# Mutating a minibinder against HspQ

The surface that this minibinder covered on the bacterial heat shock protein HspQ had two parts: a lysine-rich loop near the N terminus, and a neighbouring patch of strands and loops where hydrophobic side chains lay among charged ones. The 92-residue binder faced it mainly with its own strands.

Target sequence: MSESQKKYSKPRFCIGQLICHKLFDYHGVILGVDPDFRSTEEWYQKVATSRPPKDKPWYHVQVHGGGGTRYVAEQNLELDPVIGN

Starting binder: DELEELIEEGKRIIKEKAENDPEYLKSLELAKNEKVKVGDRTYFQTNNNLIVEIYKEDGKPVLEIFLWDDNDYYERYTIKYDEDKDIPYLEQ

Backbone model:
């Protein structure tokens, strides 16, 4: 009944926040926030091997040290507890 | 230009919503943020209660806004540009 009311979940993170990836242990900064998965099904099948939910926020992350940009599901991120000072 | 008009209309909608509904007051922080471009999308640096992004649909610019209140309910606005009338408009 109420699933349609909560189609878009409030993001836990916002642009400029420093984060750490839970699985791969890299650090980065959030550059962009999508309210849900906005890449292609081909990319998801090839790259998102943990199969995170598509109906939660996804983030564009600039990896520290020139590591490029990643597209990461919310469940795989946590705030960087220290380095953001 | 068309992009700047979309941005200004988006700012007006966010401000109007916040002025009429205090649960959206955090969304007024949008004006502090610089634009961030990732691929063919542009994001405004925002807070947790607001997502604003610009992208193209069929070669035409679209601005999309998501606003969450203090109870995690949300509103969504999609703003497009009417090239014939030379004005932005809110799509339902």
């Amino acid at each position: 009944m109420s699933e349609s009311q909560k189609k878009y979940s409030k993001p836990r993170f916002c642009i400029g926040q420093l984060i750490c990836h839970k699985l791969f242990d890299y650090h980065g900064v959030i550059l962009g926030v999508d309210p849900d998965f906005r890449s292609t099904e081909e990319w998801y099948q090839k790259v998102a091997t943990s199969r995170p939910p598509k109906d939660k926020p996804w983030y564009h992350v600039q990896v520290h040290g020139g590591g490029g940009t990643r597209y990461v599901a919310e469940q795989n991120l946590e705030l960087d507890p220290v380095i953001g000072n | 230009d068309e992009l700047e008009e979309l941005i200004e209309e988006g700012k007006r909608i966010i401000k109007e919503k916040a002025e009429n509904d205090p649960e959206y007051l955090k969304s007024l922080e949008l004006a502090k943020n610089e634009k961030v471009k990732v691929g063919d999308r542009t994001y405004f640096q925002t807070n947790n209660n607001l997502i604003v992004e610009i992208y193209k649909e069929d070669g035409k610019p679209v601005l999309e806004i998501f606003l969450w209140d203090d109870n995690d309910y949300y509103e969504r606005y999609t703003i497009k540009y009417d090239e014939d009338k030379d004005i932005p408009y809110l799509e339902q």

None of these binders was made or assayed, so every structure and every effect on binding is a prediction. Mutations always refer to the binder, and each design was built from the best design so far and compared with it.

## p.Asn48Gln/p.Ile51Glu

Asn48, in a binder loop, hydrogen-bonded to the backbone of target Pro11 and Arg12, while Ile51, on strand 3, rested against target Pro11, Val33 and Pro35. Changing both was predicted to be severely damaging, and no reliable complex emerged. Burying a carboxylate among nonpolar residues was a plausible cause, although the glutamine may have contributed.

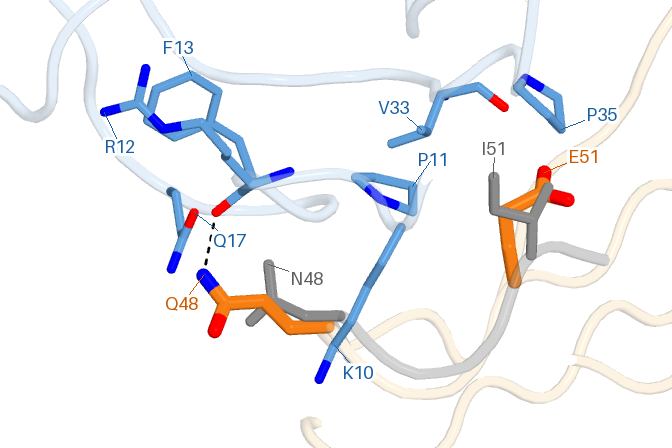
p.Asn48Gln/p.Ile51Glu near target Pro11, Arg12, Val33 and Pro35, with old side chains gray, new ones orange and target residues blue. Here and below, any dashes link polar atoms that lie close in one sampled model; the description keeps to bonds found in a majority of the models.

## p.Arg41Trp/p.Tyr43Ser

On strand 2, Arg41 sat near the like-charged target Arg38. Tyr43 lay across target Gly32, Val33, Asp34 and His60, hydrogen-bonding to the last two. The pair of mutations was predicted to be highly damaging, leaving the binder's placement uncertain. Serine probably could not fill the ring's space, but its effect was not separable from the tryptophan's.

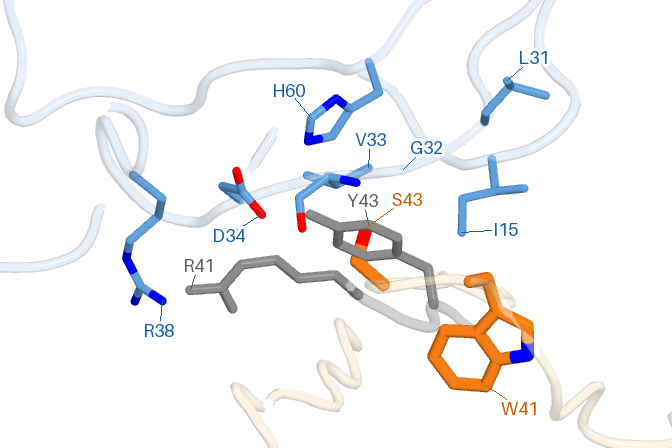
p.Arg41Trp/p.Tyr43Ser overlaid on the earlier pose, near target Asp34, Arg38 and His60.

## p.Lys26Glu

Lys26, on helix 2, had no lasting contact with the target. Reversing its charge was predicted to be advantageous, and the mutation was kept. Glu26 also stayed clear of HspQ, while binder Asn48 lost its bond to target Arg12 and binder Asp72 its salt bridge to target Lys10. The contacts did not explain the gain.

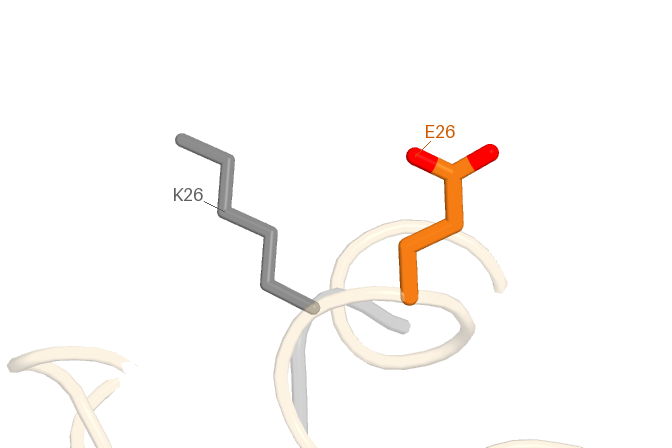
p.Lys26Glu, with no target residue near enough to draw.

## p.Phe66Leu

Phe66, on strand 4, packed against target Tyr8 and Pro35. The prediction for leucine was strongly damaging. Leu66 reached both partners, but the salt bridge from binder Glu64 to target Arg38 disappeared. A flat aromatic face may have fitted this spot better than a branched chain.

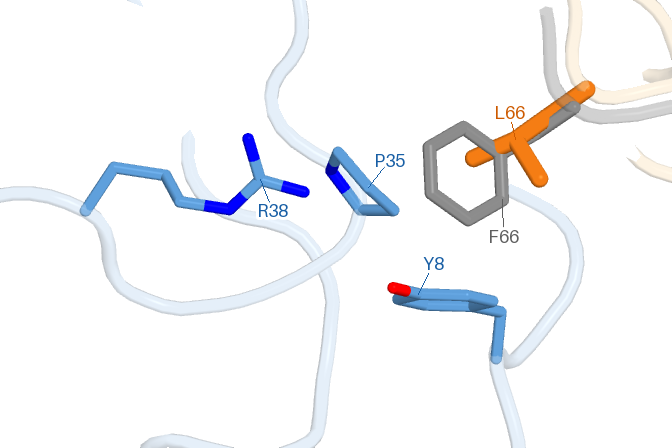
p.Phe66Leu beside target Tyr8, Pro35 and Arg38.

## p.Gln45Val

The loop residue Gln45 leaned on target Ile15. Valine was predicted to be advantageous and joined Glu26 in the best design so far. It only grazed Ile15, so tighter packing was an unlikely explanation. Removing a polar amide from beside a hydrophobic residue may have helped.

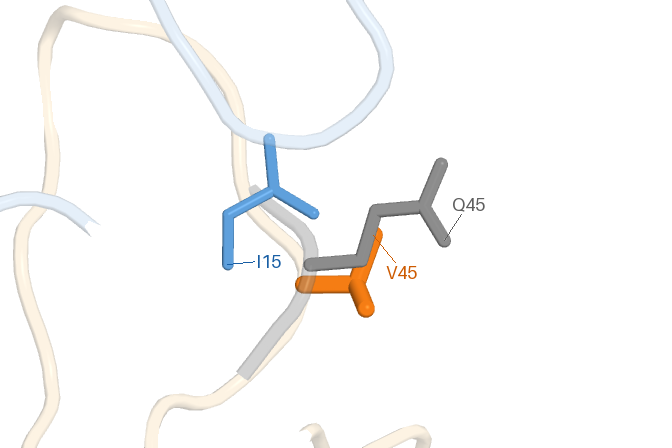
p.Gln45Val beside target Ile15.

## p.Tyr43Ala

This design trimmed Tyr43 alone, removing the side chain that spanned target Gly32 to Asp34 and His60. It was predicted to be severely damaging, with no dependable binding pose. The tyrosine appeared to be an anchor, whose packing and hydrogen bonds a methyl group could not replace.

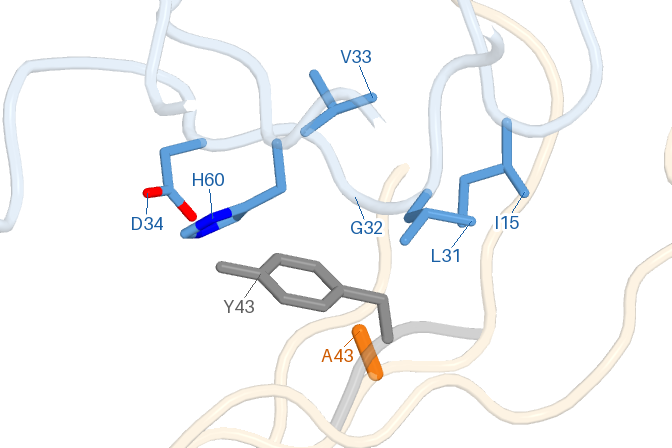
p.Tyr43Ala overlaid on the earlier pose, near target Gly32, Val33, Asp34 and His60.

## p.Glu64Ala/p.Asp72Ser

Glu64, on strand 4, formed a salt bridge with target Arg38, whereas Asp72, on strand 5, now only brushed target Lys10. Removing both acids was predicted to be very damaging, and the complex could not be modelled with confidence. The salt bridge seemed the likelier loss to matter, though neither mutation was tried alone.

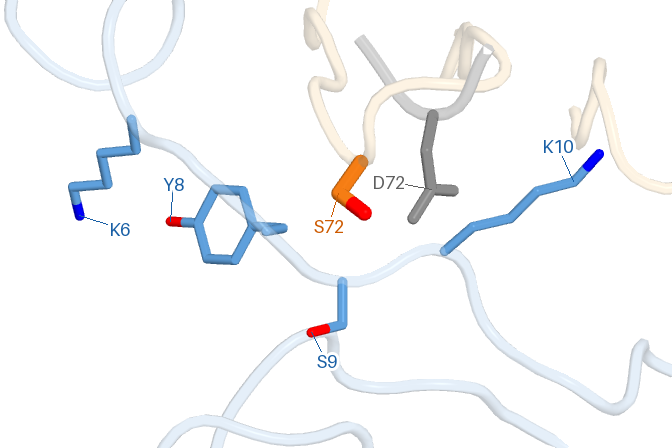
p.Asp72Ser, one mutation of the pair, near target Lys6, Tyr8 and Lys10.

## p.Tyr74Phe

Tyr74, on strand 5, lay against target Lys7 and Tyr8. Deleting its hydroxyl was predicted to be tolerated, with no clear gain, and was not adopted. Phe74 kept both contacts, suggesting that the hydroxyl added little.

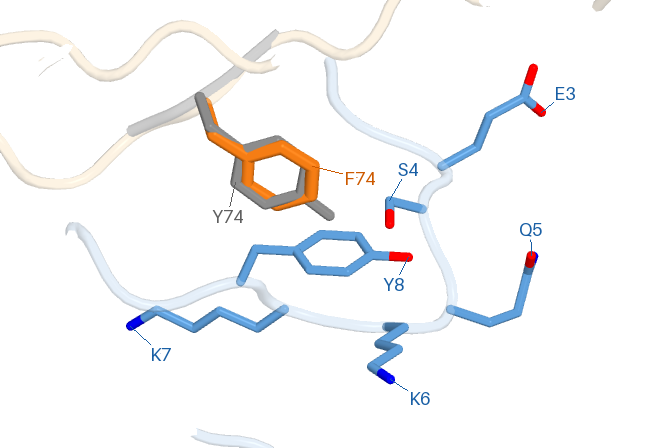
p.Tyr74Phe beside target Lys7 and Tyr8.

## p.Tyr74Asp

Here the same ring, resting on target Lys7 and Tyr8, gave way to a short acid. This too was predicted to be tolerated, and tyrosine stayed. Asp74 touched both residues, and binder Tyr43, Asp72 and Arg76 gained packing on target Ile15, Lys10 and Tyr8, respectively. Those contacts, or attraction to the nearby lysines, may have offset the missing ring.

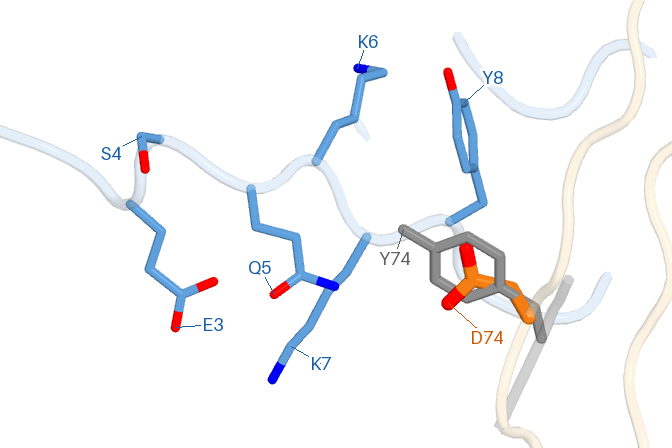
p.Tyr74Asp beside target Lys6, Lys7 and Tyr8.

## p.Asn48Thr/p.Glu53Ile

Asn48 still hydrogen-bonded to the backbone of target Pro11. Glu53, on strand 3, paired with target Arg38 but also sat near the like-charged Asp34. Together the mutations were predicted to be advantageous, and both were carried forward.

Thr48 packed against target Pro11, Phe13 and Cys14, while Ile53 lightly touched Val33, Asp34, Pro35 and Arg38. Broader loop packing, relief of repulsion, or both may have outweighed the lost polar bonds.

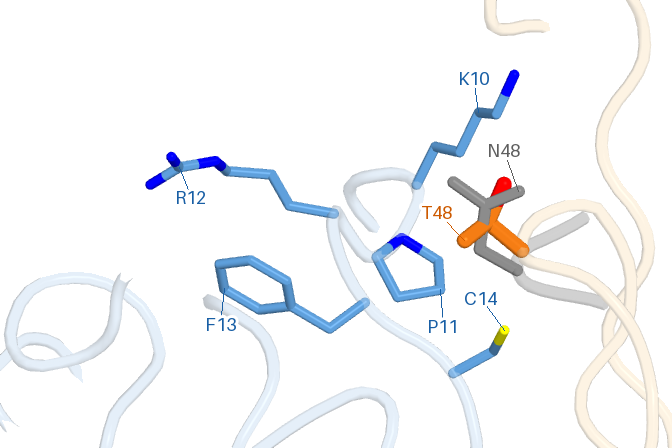
p.Asn48Thr, one mutation of the pair, beside target Pro11, Phe13 and Cys14.

## p.Phe66Ile/p.Trp68Tyr

Phe66 contacted target Tyr8 and Pro35. Its strand neighbour Trp68 covered target Tyr8 through Pro11 and hydrogen-bonded to the Tyr8 backbone. Shrinking both was predicted to be damaging. Ile66 retained only Pro35 and Tyr68 only Lys10 and Pro11, while binder Arg76 came near the like-charged target Arg38. Losing hold of Tyr8 at both positions was a likely cause.

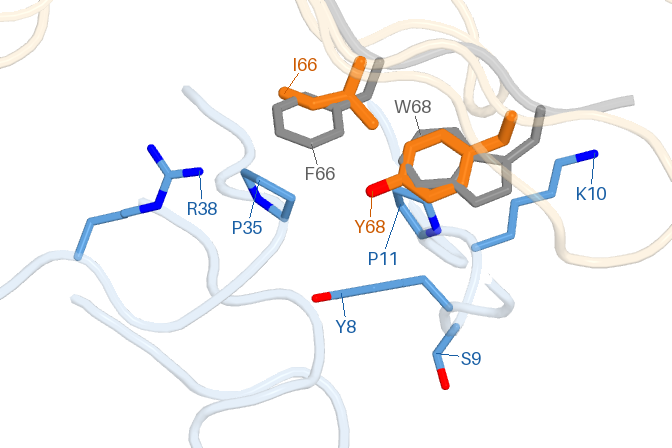
p.Phe66Ile/p.Trp68Tyr near target Tyr8, Lys10, Pro11 and Pro35.

## p.Ile51Lys

Ile51, nestled among target Pro11, Val33 and Pro35, was next exchanged for lysine. A strongly damaging effect was predicted. Lys51 no longer packed on Pro35, and binder Thr48 lost target Phe13. Taken with the earlier glutamate design, this suggested that the nonpolar site accommodated charge poorly.

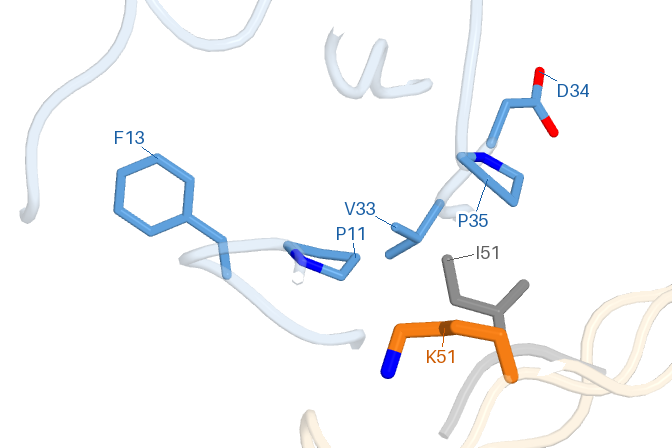
p.Ile51Lys among target Pro11, Phe13, Val33 and Pro35.

## p.Tyr43Phe/p.Phe44Leu

Tyr43 hydrogen-bonded to target Asp34 and His60, and the adjacent Phe44 skimmed target Ile15. This combination was predicted to be damaging, though less so than alanine at 43. Phe43 packed on target Ile15, Gly32, Val33 and His60 but made neither hydrogen bond, and Leu44 still skimmed Ile15. The missing hydroxyl probably mattered, although an effect of the leucine could not be excluded.

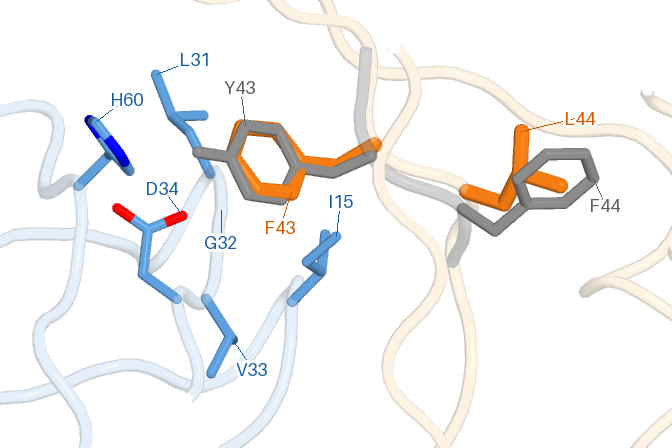
p.Tyr43Phe/p.Phe44Leu near target Ile15, Asp34 and His60.

## p.Ile53Asn/p.Glu75Thr

Ile53 made glancing contact with target Val33 through Pro35 and with Arg38, while Glu75, on strand 5, had no steady partner on HspQ. Replacing them was predicted to be damaging. Asn53 grazed only Val33 and Asp34, Thr75 remained out of contact, and binder Tyr74 gained packing on target Lys6. A nonpolar residue may have suited position 53 better, but the two effects were not separated.

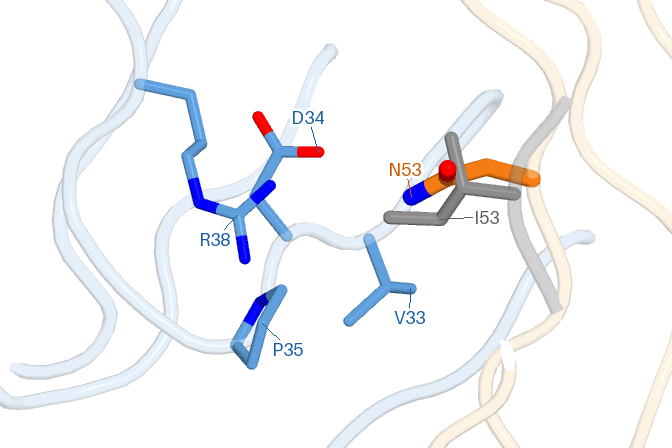
p.Ile53Asn, one mutation of the pair, near target Val33, Asp34, Pro35 and Arg38.

## p.Arg41Glu/p.Tyr74Arg

By now Arg41 formed a salt bridge with target Asp34 and packed against Arg38 despite their shared charge. Tyr74 lay on target Lys7 and Tyr8 and hydrogen-bonded to the Lys6 backbone. The double mutation was predicted to be severely damaging and yielded no trustworthy pose. Either change could have introduced repulsion: Glu41 with target Asp34, or Arg74 with the target's lysines.

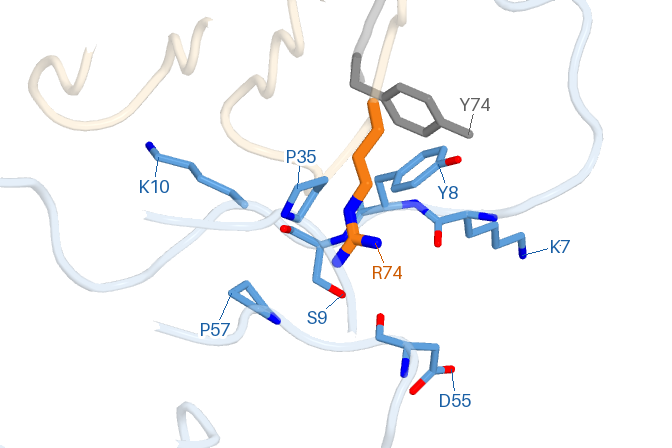
p.Tyr74Arg, one mutation of the pair, overlaid on the earlier pose near target Lys7, Tyr8 and Lys10.

## p.Trp68Thr

Trp68 stretched along target Tyr8 through Pro11, with a hydrogen bond to the Tyr8 backbone. Threonine in its place was predicted to be damaging. Only a faint contact with Lys10 remained, suggesting that this extended loop needed the indole's broad surface.

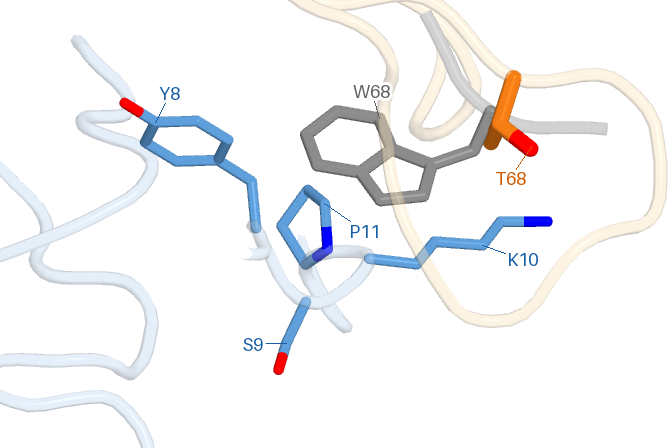
p.Trp68Thr beside target Tyr8, Ser9, Lys10 and Pro11.

## p.Ile51Thr

Ile51, packed on target Pro11, Val33 and Pro35, was changed to a smaller β-branched residue. This was predicted to be tolerated, without improving the design, so isoleucine was retained. Thr51 only brushed Pro11 and Val33. Binder Trp68 lost its bond to the target Tyr8 backbone but gained packing on Pro35, and binder Arg76 hydrogen-bonded to Tyr8. Unlike lysine, the small neutral side chain apparently allowed its neighbours to compensate.

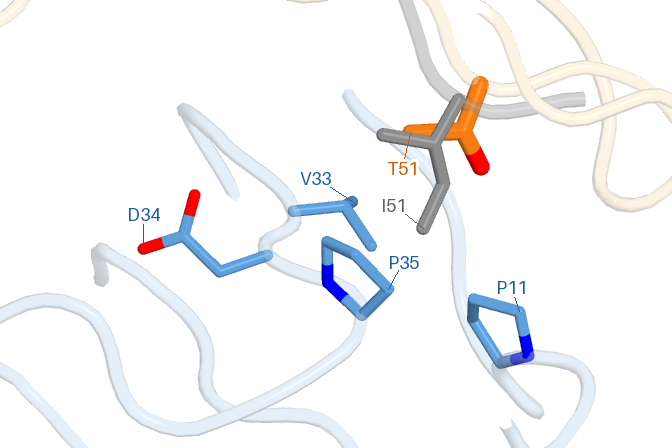
p.Ile51Thr among target Pro11, Val33 and Pro35.

## What the predictions favor against HspQ

The best design overall carried p.Lys26Glu/p.Gln45Val/p.Asn48Thr/p.Glu53Ile. It had a confidently modelled interface and was predicted to be far better than the starting binder.

Final binder: DELEELIEEGKRIIKEKAENDPEYLESLELAKNEKVKVGDRTYFVTNTNLIVIIYKEDGKPVLEIFLWDDNDYYERYTIKYDEDKDIPYLEQ

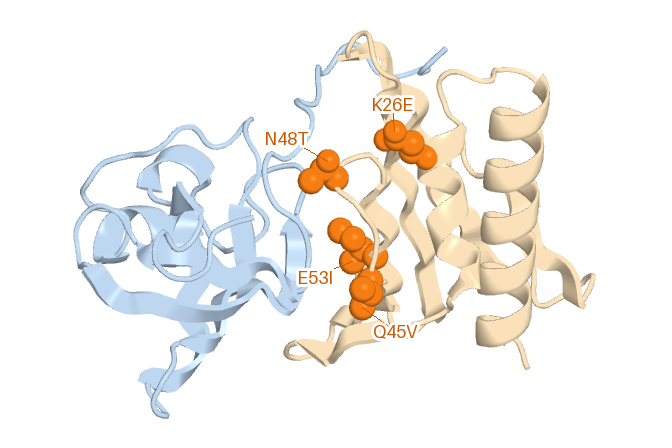
The final complex, with the target pale blue, the binder pale orange and side chains that differ from the start as orange spheres.

The predictions favored three aromatic anchors on the binder: Tyr43, with its hydroxyl, against target Asp34 and His60; Phe66 against target Tyr8 and Pro35; and Trp68 along target Tyr8 through Pro11. Position 51 suited an uncharged, β-branched residue. Binder Val36 and Val38 covered target Leu31 but were never varied.

Around the anchors, the models favored valine at 45, threonine at 48 together with isoleucine at 53, and, for no evident reason, glutamate at 26. Binder Arg41 and Glu64 complemented target Asp34 and Arg38, although the evidence for each came from double mutants. Position 74 accepted tyrosine, phenylalanine or aspartate. The changes to avoid, on these predictions, were shrinking the anchors, placing a charge at 51 and disrupting the two salt bridges.